# Shaping a nanobody around a tryptophan on LRRC57

A tryptophan projects from a helix near the end of the target, leucine-rich repeat-containing protein 57 (LRRC57) from Rotaria, and the starting nanobody gathers several side chains around it.

Target sequence, possibly one domain of the protein: MVNLKNLSVRNNQIAQLPDCFGQLKKLENIQLAQNQLRSLPSSFASLNSLRQLVLSNNSFTTIPESILKLTNLQLLDLSSNQITQIPDQIQAIQVDELNLNDNRIAKISEHIRLCPRLKTLRIDRNNLALDTIPAGLLTDSNLSLLSYEGNRFDAKAFQGKEGYEQVIANWLI

Starting nanobody: EVQLVESGGGLVQTGDSLRLSCAASGSLDGVDLAAWFRQAPGKQRELVARVFSSGRTDYADFAKVRFTISRDTAKQTVYLQMSSLRPEDTAVYYCAVIKGGNQYWGQGTQVTVSS

Modelled complex:
């Protein structure tokens, strides 16, 4: 149905989406949690009405390129995947909230500070060391929420980073 | 995971003082921020006061002189001492914390100030 606004296909062992999926141009909300996805078809870049995309509990090892150009996307949930880094291309992402909790992230590109609308970044339970977190994430950031627990540093160590208090202070917005 | 329970609200008279308490499940050690918010009927929630992990405090303009936020780490409790209460302070008061960068909220306690 090309007029669908909401689609939910969770917990269905789906390993791959067909390319024709991109014909569903009216989709605003997609729930695909708890499948076996490793990629998205390139036609996902055509889903210009999409506001929320939930891909938690899948098998992604990288952030899918096709979603980086979605200008109306507000929330991307990639939690509980196997992603190992946040790459330079992240600067193109248009979301307000990016959930990368429960991945294997050990590297974050400094280009994260260039994300135009990012307000909430969740990186709990990854593999980050304190010195791998780019300074610009905190000092040049418009973030109002940055979750960080369960990495290779404790809260006291993180709270000593330059720019930390400004990010926490933005929380009220 | 943190659970927060507010107490100490009630009906008081203009000019009275009141101390709100926010009991946390588990430890408040290492929290990023603790805060009190309030929401009057028909209005948006607004910050009252906050205290950062560094000990720095911020207050809304209406609260700067009359209210004090504090933490008691031995009791795992956040307080809001309110003095010189006015009818416009009538609201539900919510405790909130940020721990590990995640936000936790209590369910609120009602404060009603009569003239």
């Amino acid at each position: 149905m090309v007029n669908l606004k909401n689609l939910s296909v969770r917990n269905n062992q789906i390993a791959q989406l067909p390319d024709c999926f991109g014909q569903l141009k009216k989709l605003e909300n997609i729930q695909l949690a708890q499948n076996q996805l490793r990629s998205l078809p390139s036609s996902f870049a055509s889903l210009n009405s999409l506001r929320q995309l939930v891909l938690s509990n899948n098998s992604f090892t990288t952030i899918p390129e096709s979603i980086l150009k979605l200008t109306n996307l507000q929330l991307l949930d990639l939690s509980s995947n196997q992603i190992t880094q946040i790459p330079d291309q992240i600067q193109a992402i248009q979301v307000d909230e990016l959930n990368l909790n429960d991945n294997r992230i050990a590297k974050i590109s400094e280009h994260i500070r260039l994300c135009p609308r990012l307000k909430t970044l969740r990186i709990d339970r990854n593999n980050l060391a304190l010195d791998t977190i780019p300074a610009g994430l905190l000092t040049d950031s418009n973030l109002s929420l940055l979750s960080y627990e369960g990495n290779r540093f404790d809260a006291k160590a993180f709270q000593g980073k330059e720019g930390y208090e400004q990010v926490i202070a933005n929380w009220l917005i | 995971e943190v659970q927060l329970v507010e107490s100490g609200g009630g009906l008081v008279q203009t000019g009275d003082s009141l101390r709100l308490s926010c009991a946390a499940s588990g430890s408040l050690d290492g929290v990023d921020l603790a805060a009190w918010f309030r929401q009057a009927p028909g209005k948006q929630r607004e910050l009252v006061a906050r205290v950062f992990s560094s000990g720095r405090t911020d207050y809304a303009d209406f609260a700067k002189v009359r209210f004090t936020i504090s933490r008691d780490t031995a009791k795992q409790t956040v307080y809001l001492q309110m003095s010189s209460l006015r009818p416009e302070d009538t609201a539900v008061y919510y405790c909130a914390v940020i721990k590990g960068g995640n936000q936790y909220w209590g369910q609120g306690t009602q404060v009603t100030v009569s003239s």

All structures here are predicted, and every shift in binding is a computational model's judgment of them, not a measurement. Numbering is sequential along each chain and follows no antibody scheme. Residues numbered above 115 always belong to the target, and all others named here belong to the binder.

The tryptophan, Trp171, meets the binder's Leu33, Phe37, Ala96, Ile98, Gln103 and Trp105. CDR2 lies against the same helix, CDR1 reaches Gln159 and Tyr164, and CDR3 runs beside the stretch from Leu145 to Tyr148. Each trial alters the best design so far, called the template, and is compared with it.

## The CDR3 turn and the CDR1 aspartate

Trial 1 makes G100A and G101T in CDR3, a pair predicted to be very harmful. In the template, Gly100 forms a backbone hydrogen bond with the target's Tyr148, while Gly101 skims Leu145 through Tyr148. The variant cannot be placed reliably on the target. Added side chains may crowd the turn, though either change could be responsible.

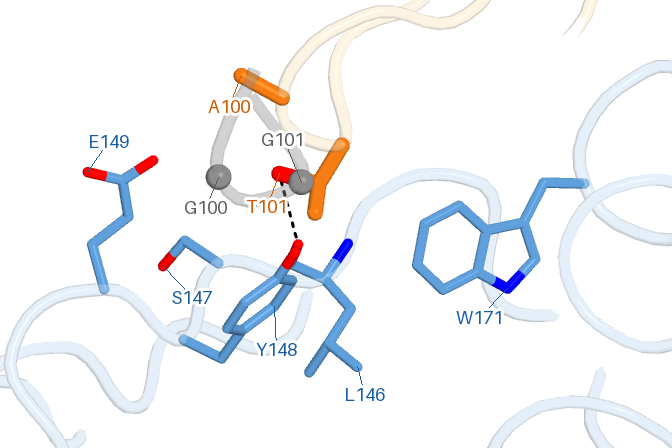
G100A and G101T near Leu146, Ser147 and Tyr148, with old side chains in gray, new ones in orange and target residues in blue. Here and below, any dashes link polar atoms that lie close in one sampled model; the text follows the consensus of the predictions, so the two can differ.

Trial 2 combines D32K in CDR1 with S53V in CDR2, and is also predicted to be very harmful. Ser53 only grazes the target, but Asp32 hydrogen-bonds to Tyr148, Gln159 and Tyr164. A long, positive lysine cannot accept hydrogen bonds as aspartate does, which may be why no dependable binding arrangement emerges.

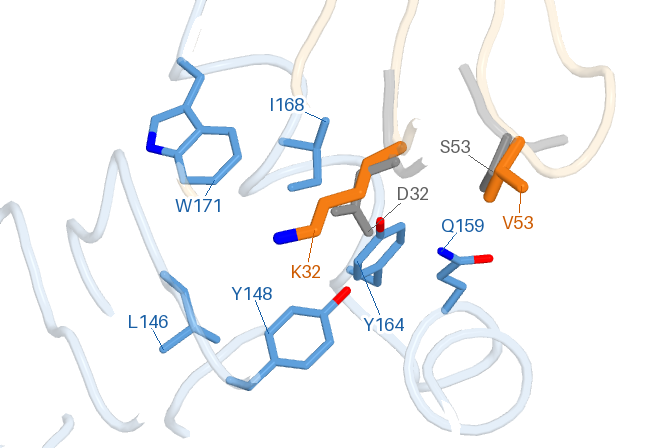
D32K and S53V with the target's Tyr148, Gln159 and Tyr164.

In trial 3, G101A alone is predicted to do severe harm. One added methyl group, where glycine passes close to Leu146 and Ser147, leaves the complex uncertain. The turn probably needs either glycine's small size or the unusual backbone angles it allows. This could also account for trial 1.

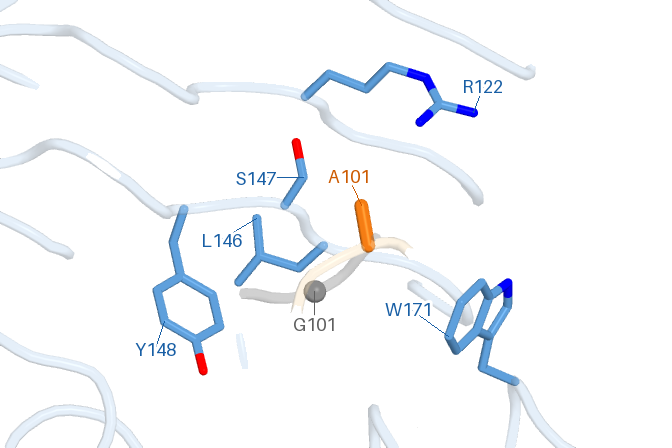
G101A beside the target's Leu146, Ser147 and Tyr148.

Trial 4 changes all three loops with D32K, F52S and G100E, and the prediction is again strongly harmful. It removes both the Asp32 carboxylate and the Phe52 ring that covers Glu165, Ile168 and Ala169, and puts an acid near Glu149. With no trustworthy structure, these effects cannot be separated.

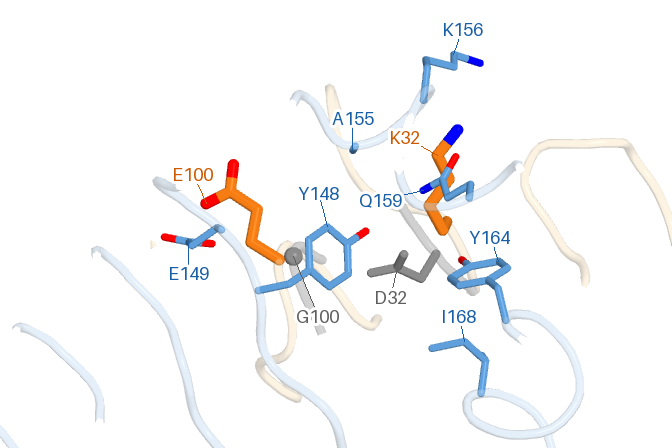
D32K and G100E laid onto the earlier design's pose, near the target's Tyr148, Glu149 and Gln159.

I98V and G101F, both in CDR3, make up trial 5 and are predicted to be highly harmful. Ile98 rests against Ile168 and Trp171 in the template, whereas the variant finds no convincing fit. Valine trims that side chain only a little, so the bulky replacement for Gly101 is the likelier cause, given trial 3.

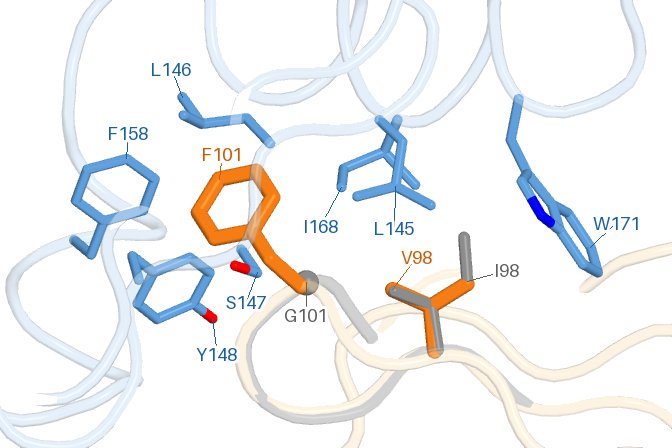
I98V and G101F laid onto the earlier design's pose, with the target's Leu145, Tyr148, Ile168 and Trp171.

Trial 6 brings A34L in CDR1 together with G100Y and Q103E in CDR3, and is predicted to be helpful. Tyr100 keeps the backbone bond to Tyr148 and adds packing against Tyr148, Glu149 and Ala155. Glu103 preserves glutamine's hydrogen bond and packing with Trp171, though it lets go of Leu145. A carboxylate is a natural partner for the tryptophan's ring NH. Leu34 makes no lasting contact, while the binder's Val31 gains a backbone hydrogen bond to Gln159.

The surface newly covered by tyrosine is a plausible source of the gain, but no change is tested alone. All three enter the template.

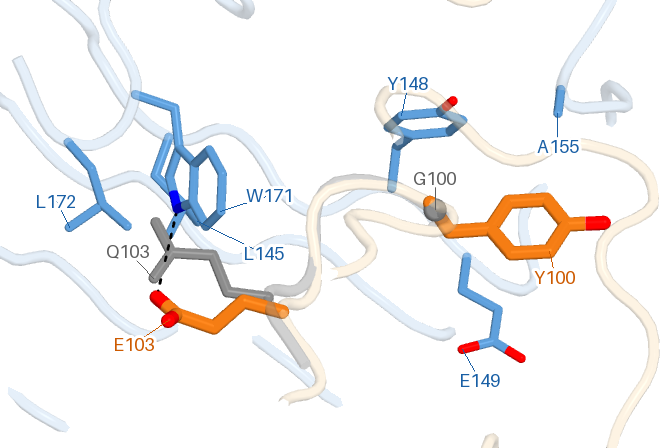
G100Y and Q103E with the target's Tyr148, Glu149, Ala155 and Trp171.

## CDR2 and the surroundings of Trp171

Trial 7, T57I in CDR2, is predicted to help as well. Neither threonine nor isoleucine touches the target consistently, so the contacts do not explain the gain. Ile57 is carried forward.

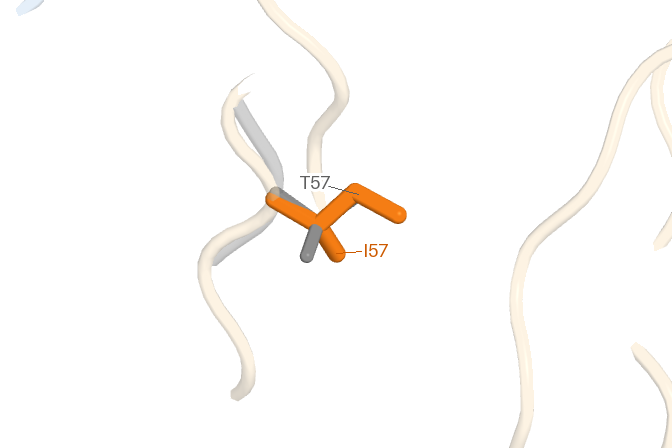
T57I, with no target residue near enough to be drawn.

For trial 8, S53R in CDR2 and E103W in CDR3 are predicted to be very harmful. Arg53 exchanges serine's hydrogen bond to Tyr164 for one to Gln159. Trp103 lies against Leu145 and Trp171 but lacks glutamate's hydrogen bond. Although Arg50 gains a bond to the Trp171 backbone, Leu33 and Ala96 lose their packing against that residue, as Asp32 does against Tyr148. The larger side chains appear to displace their neighbors.

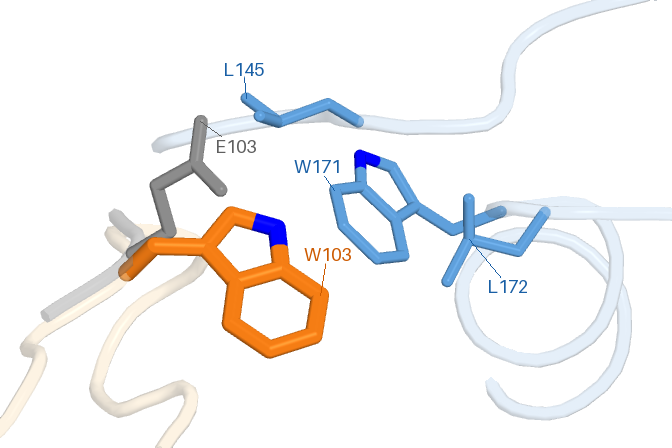
E103W next to the target's Leu145, Trp171 and Leu172.

Trial 9 pairs I98N with G101A, and the predicted harm is large. Polar asparagine replaces a hydrophobic partner of Trp171, and the binder's placement becomes unreliable. Since G101A has that effect alone in trial 3, little can be concluded about Asn98.

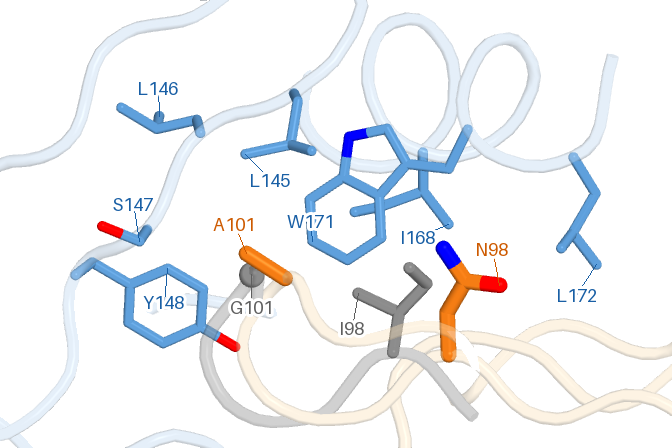
I98N and G101A near the target's Leu146, Tyr148, Ile168 and Trp171.

A96L, at the base of CDR3, is predicted to be harmful in trial 10. Leucine touches Trp171 just as alanine does, but the framework's Trp105 loses contact with Leu172. The extra bulk seems to disturb a space that alanine already fills adequately.

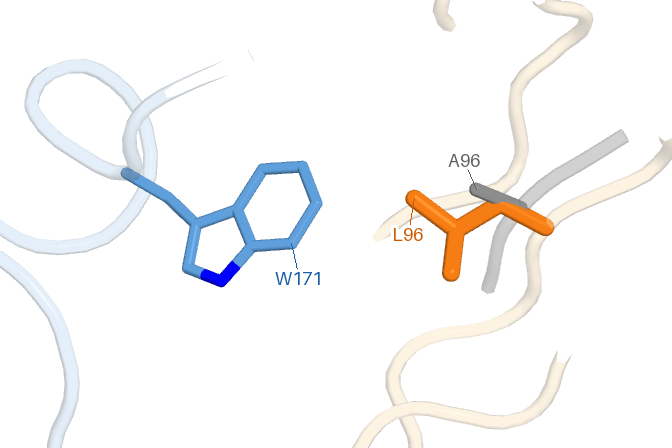
A96L beside the target's Trp171.

Trial 11 makes R50S and S53A in CDR2, which together are predicted to be helpful. Arg50's hydrogen bond to the Ala169 backbone disappears, as does Ser53's to Tyr164. Instead, Ser50 sits against Leu172 and Ala53 against Gln159, and the binder's Leu33, Leu47 and Phe52 all gain packing with Leu172. Elsewhere, Gly30 loses its bond to Gln159, Ala96 its contact with Trp171, and Trp105 its contact with Leu172.

Removing the long arginine may let hydrophobic side chains close around Leu172, outweighing the lost bonds, although the two changes are not tested separately. Both join the template.

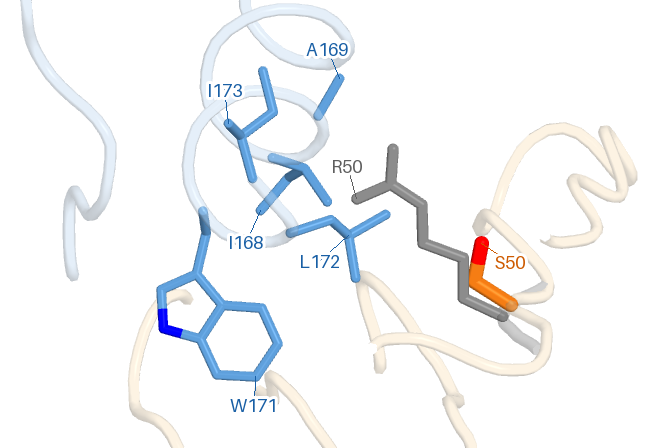
R50S with the target's Ala169, Trp171 and Leu172.

## The loops along the edges of the site

Trial 12 introduces D29S, D58Y and G101S, one in each CDR, and is predicted to be very harmful. Positions 29 and 58 have no persistent target contact before or after. Ser101 fits against Leu145 and Ser147 and hydrogen-bonds to the Leu146 backbone. However, Tyr100 loses its backbone bond to Tyr148, Asn102 its bond to Arg122, and Ile98 its packing with Ile168. Serine probably makes its own contacts by shifting the rest of the loop.

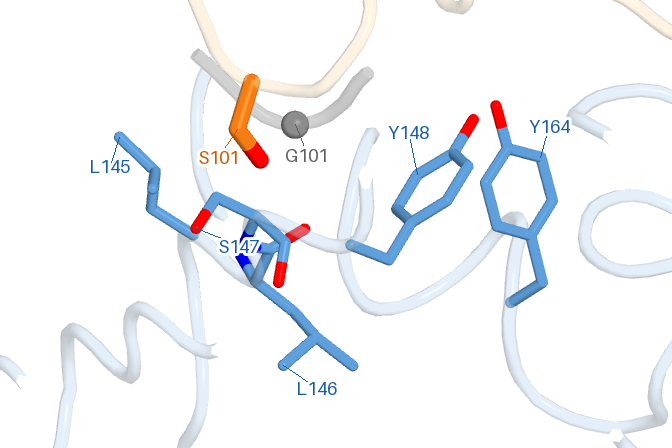
G101S alongside the target's Leu145, Leu146, Ser147 and Tyr148.

In trial 13, V31Y, F52W and I98F enlarge a side chain in each loop, with strongly harmful predicted results. Tyr31 keeps valine's backbone bond to Gln159, and Phe98 has the same partners as isoleucine. Trp52, despite its size, no longer covers Ala169 or Leu172. Glu103 picks up Leu145, but packing is lost between Asp32 and Tyr148, Leu33 and Trp171, and Leu47 and Leu172. As in trial 8, added volume may be prying the surfaces apart.

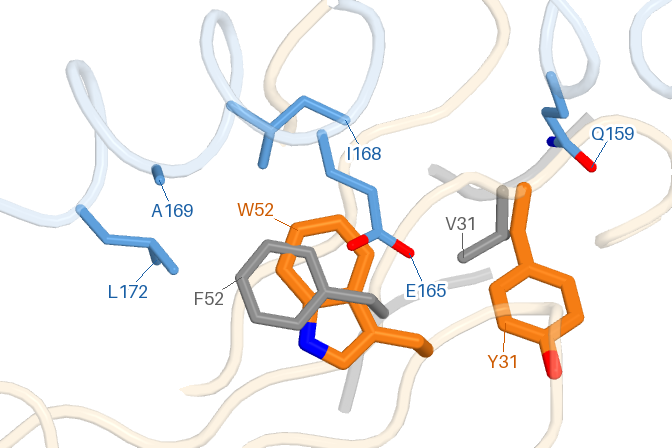
V31Y and F52W with the target's Gln159, Glu165, Ile168 and Leu172.

Trial 14 puts G30K in CDR1 and Y100D and N102S in CDR3, a set predicted to be harmless but no improvement. Lys30 turns a glancing contact into packing with Ala155 and a backbone bond to Gln159. Asp100 gives up the aromatic ring and hydrogen-bonds to the backbone of Tyr148 and Glu149, while bringing its negative charge close to Asp124 and Glu149. Ser102 loses asparagine's bonds to Arg122 and Asp124. Gains and losses may cancel, and the template stays as it is.

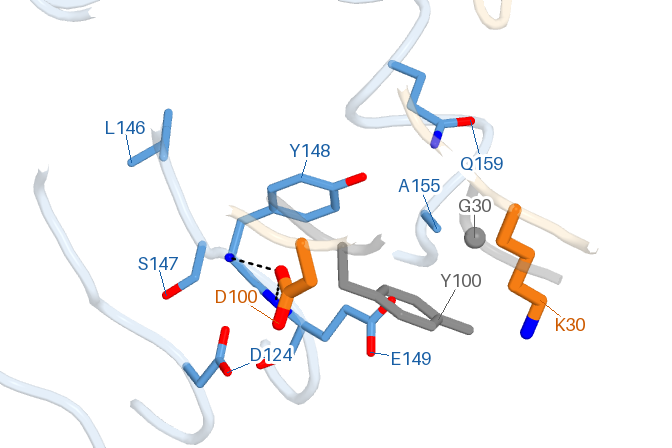
G30K and Y100D near the target's Asp124, Glu149, Ala155 and Gln159.

V31D in CDR1, with S50L and A53T in CDR2, is predicted to be highly harmful in trial 15. Asp31 keeps the backbone bond to Gln159 and adds contact with Ala155, Leu50 still meets Leu172, and Thr53 adds a hydrogen bond to Gln159. Yet the unchanged Asp32 loses its bonds to Tyr148 and Gln159, along with its packing against Tyr148. Threonine may compete for Gln159, or the new acid next door may push Asp32 out of position.

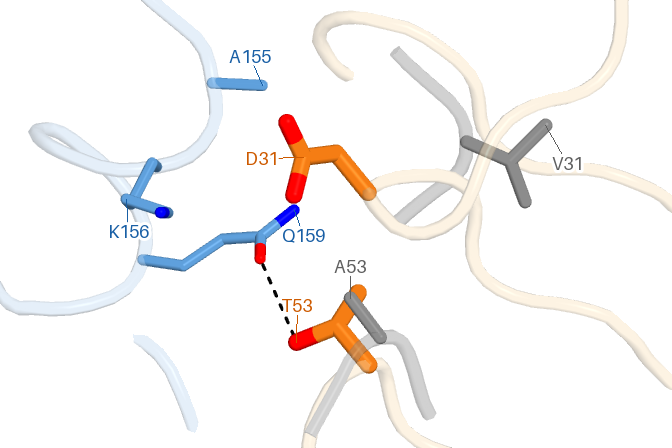
V31D and A53T by the target's Ala155, Lys156 and Gln159, with the old binder laid onto the new pose.

Trial 16, F52H in CDR2, is predicted to be neutral. Histidine only brushes the helix that phenylalanine covers. Phe37 and Ser50 also lose contact with Leu172, and Asp32 with Ile168. The contacts do not explain why this costs so little. The template keeps Phe52.

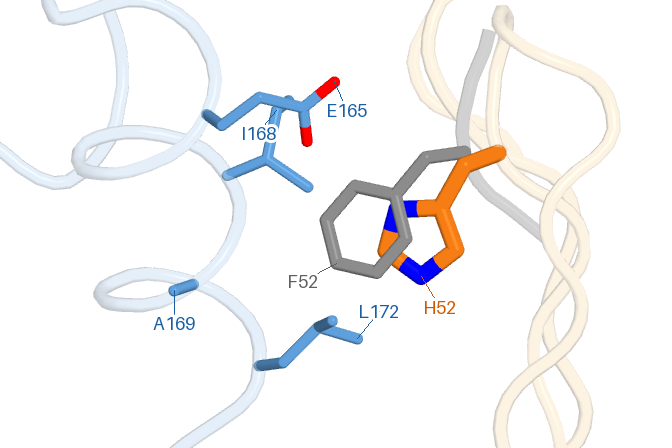
F52H facing the target's Glu165, Ile168, Ala169 and Leu172.

## The interface as a whole

The best design is the template from trial 11, carrying A34L, R50S, S53A, T57I, G100Y and Q103E. It is predicted to bind far better than the starting nanobody, and its interface is modelled with confidence.

Final nanobody: EVQLVESGGGLVQTGDSLRLSCAASGSLDGVDLLAWFRQAPGKQRELVASVFASGRIDYADFAKVRFTISRDTAKQTVYLQMSSLRPEDTAVYYCAVIKYGNEYWGQGTQVTVSS

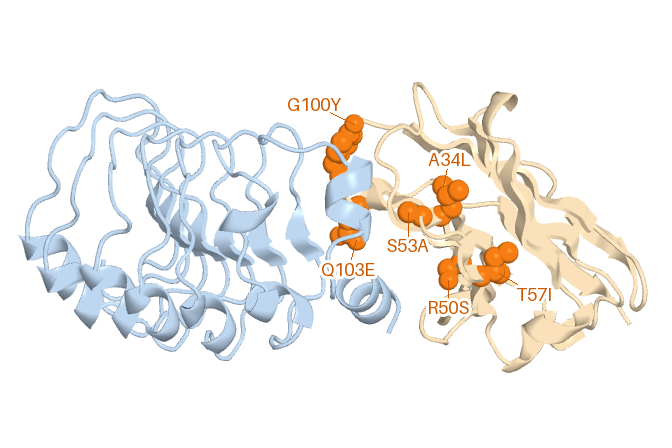
The final complex, with the target in pale blue, the binder in pale orange and side chains that differ from the start as orange spheres.

The predictions favor a close hydrophobic fit around the target's Ile168, Trp171 and Leu172, supplied by the binder's Leu33, Phe37, Leu47, Phe52, Ile98 and Trp105. Histidine is tolerated at 52. Small side chains are preferred at 50, 53 and 96, along with a hydrogen-bond acceptor for Trp171 at 103. Isoleucine is favored at 57 for reasons that remain unclear.

Around that core, the favored designs keep Asp32 bonded to Tyr148, Gln159 and Tyr164, with Ser54 and the positive Arg56 meeting Glu165. In CDR3, position 100 has room for tyrosine while its backbone holds Tyr148, and Asn102 reaches Arg122 and Asp124, though its bonds can be lost without net cost alongside other changes. Position 101 is best left as glycine.

The predictions argue against any replacement tried for Gly101, against lysine at 32, and against combinations that add bulk facing the Trp171 helix. They favor judging each new contact by what happens to the contacts around it.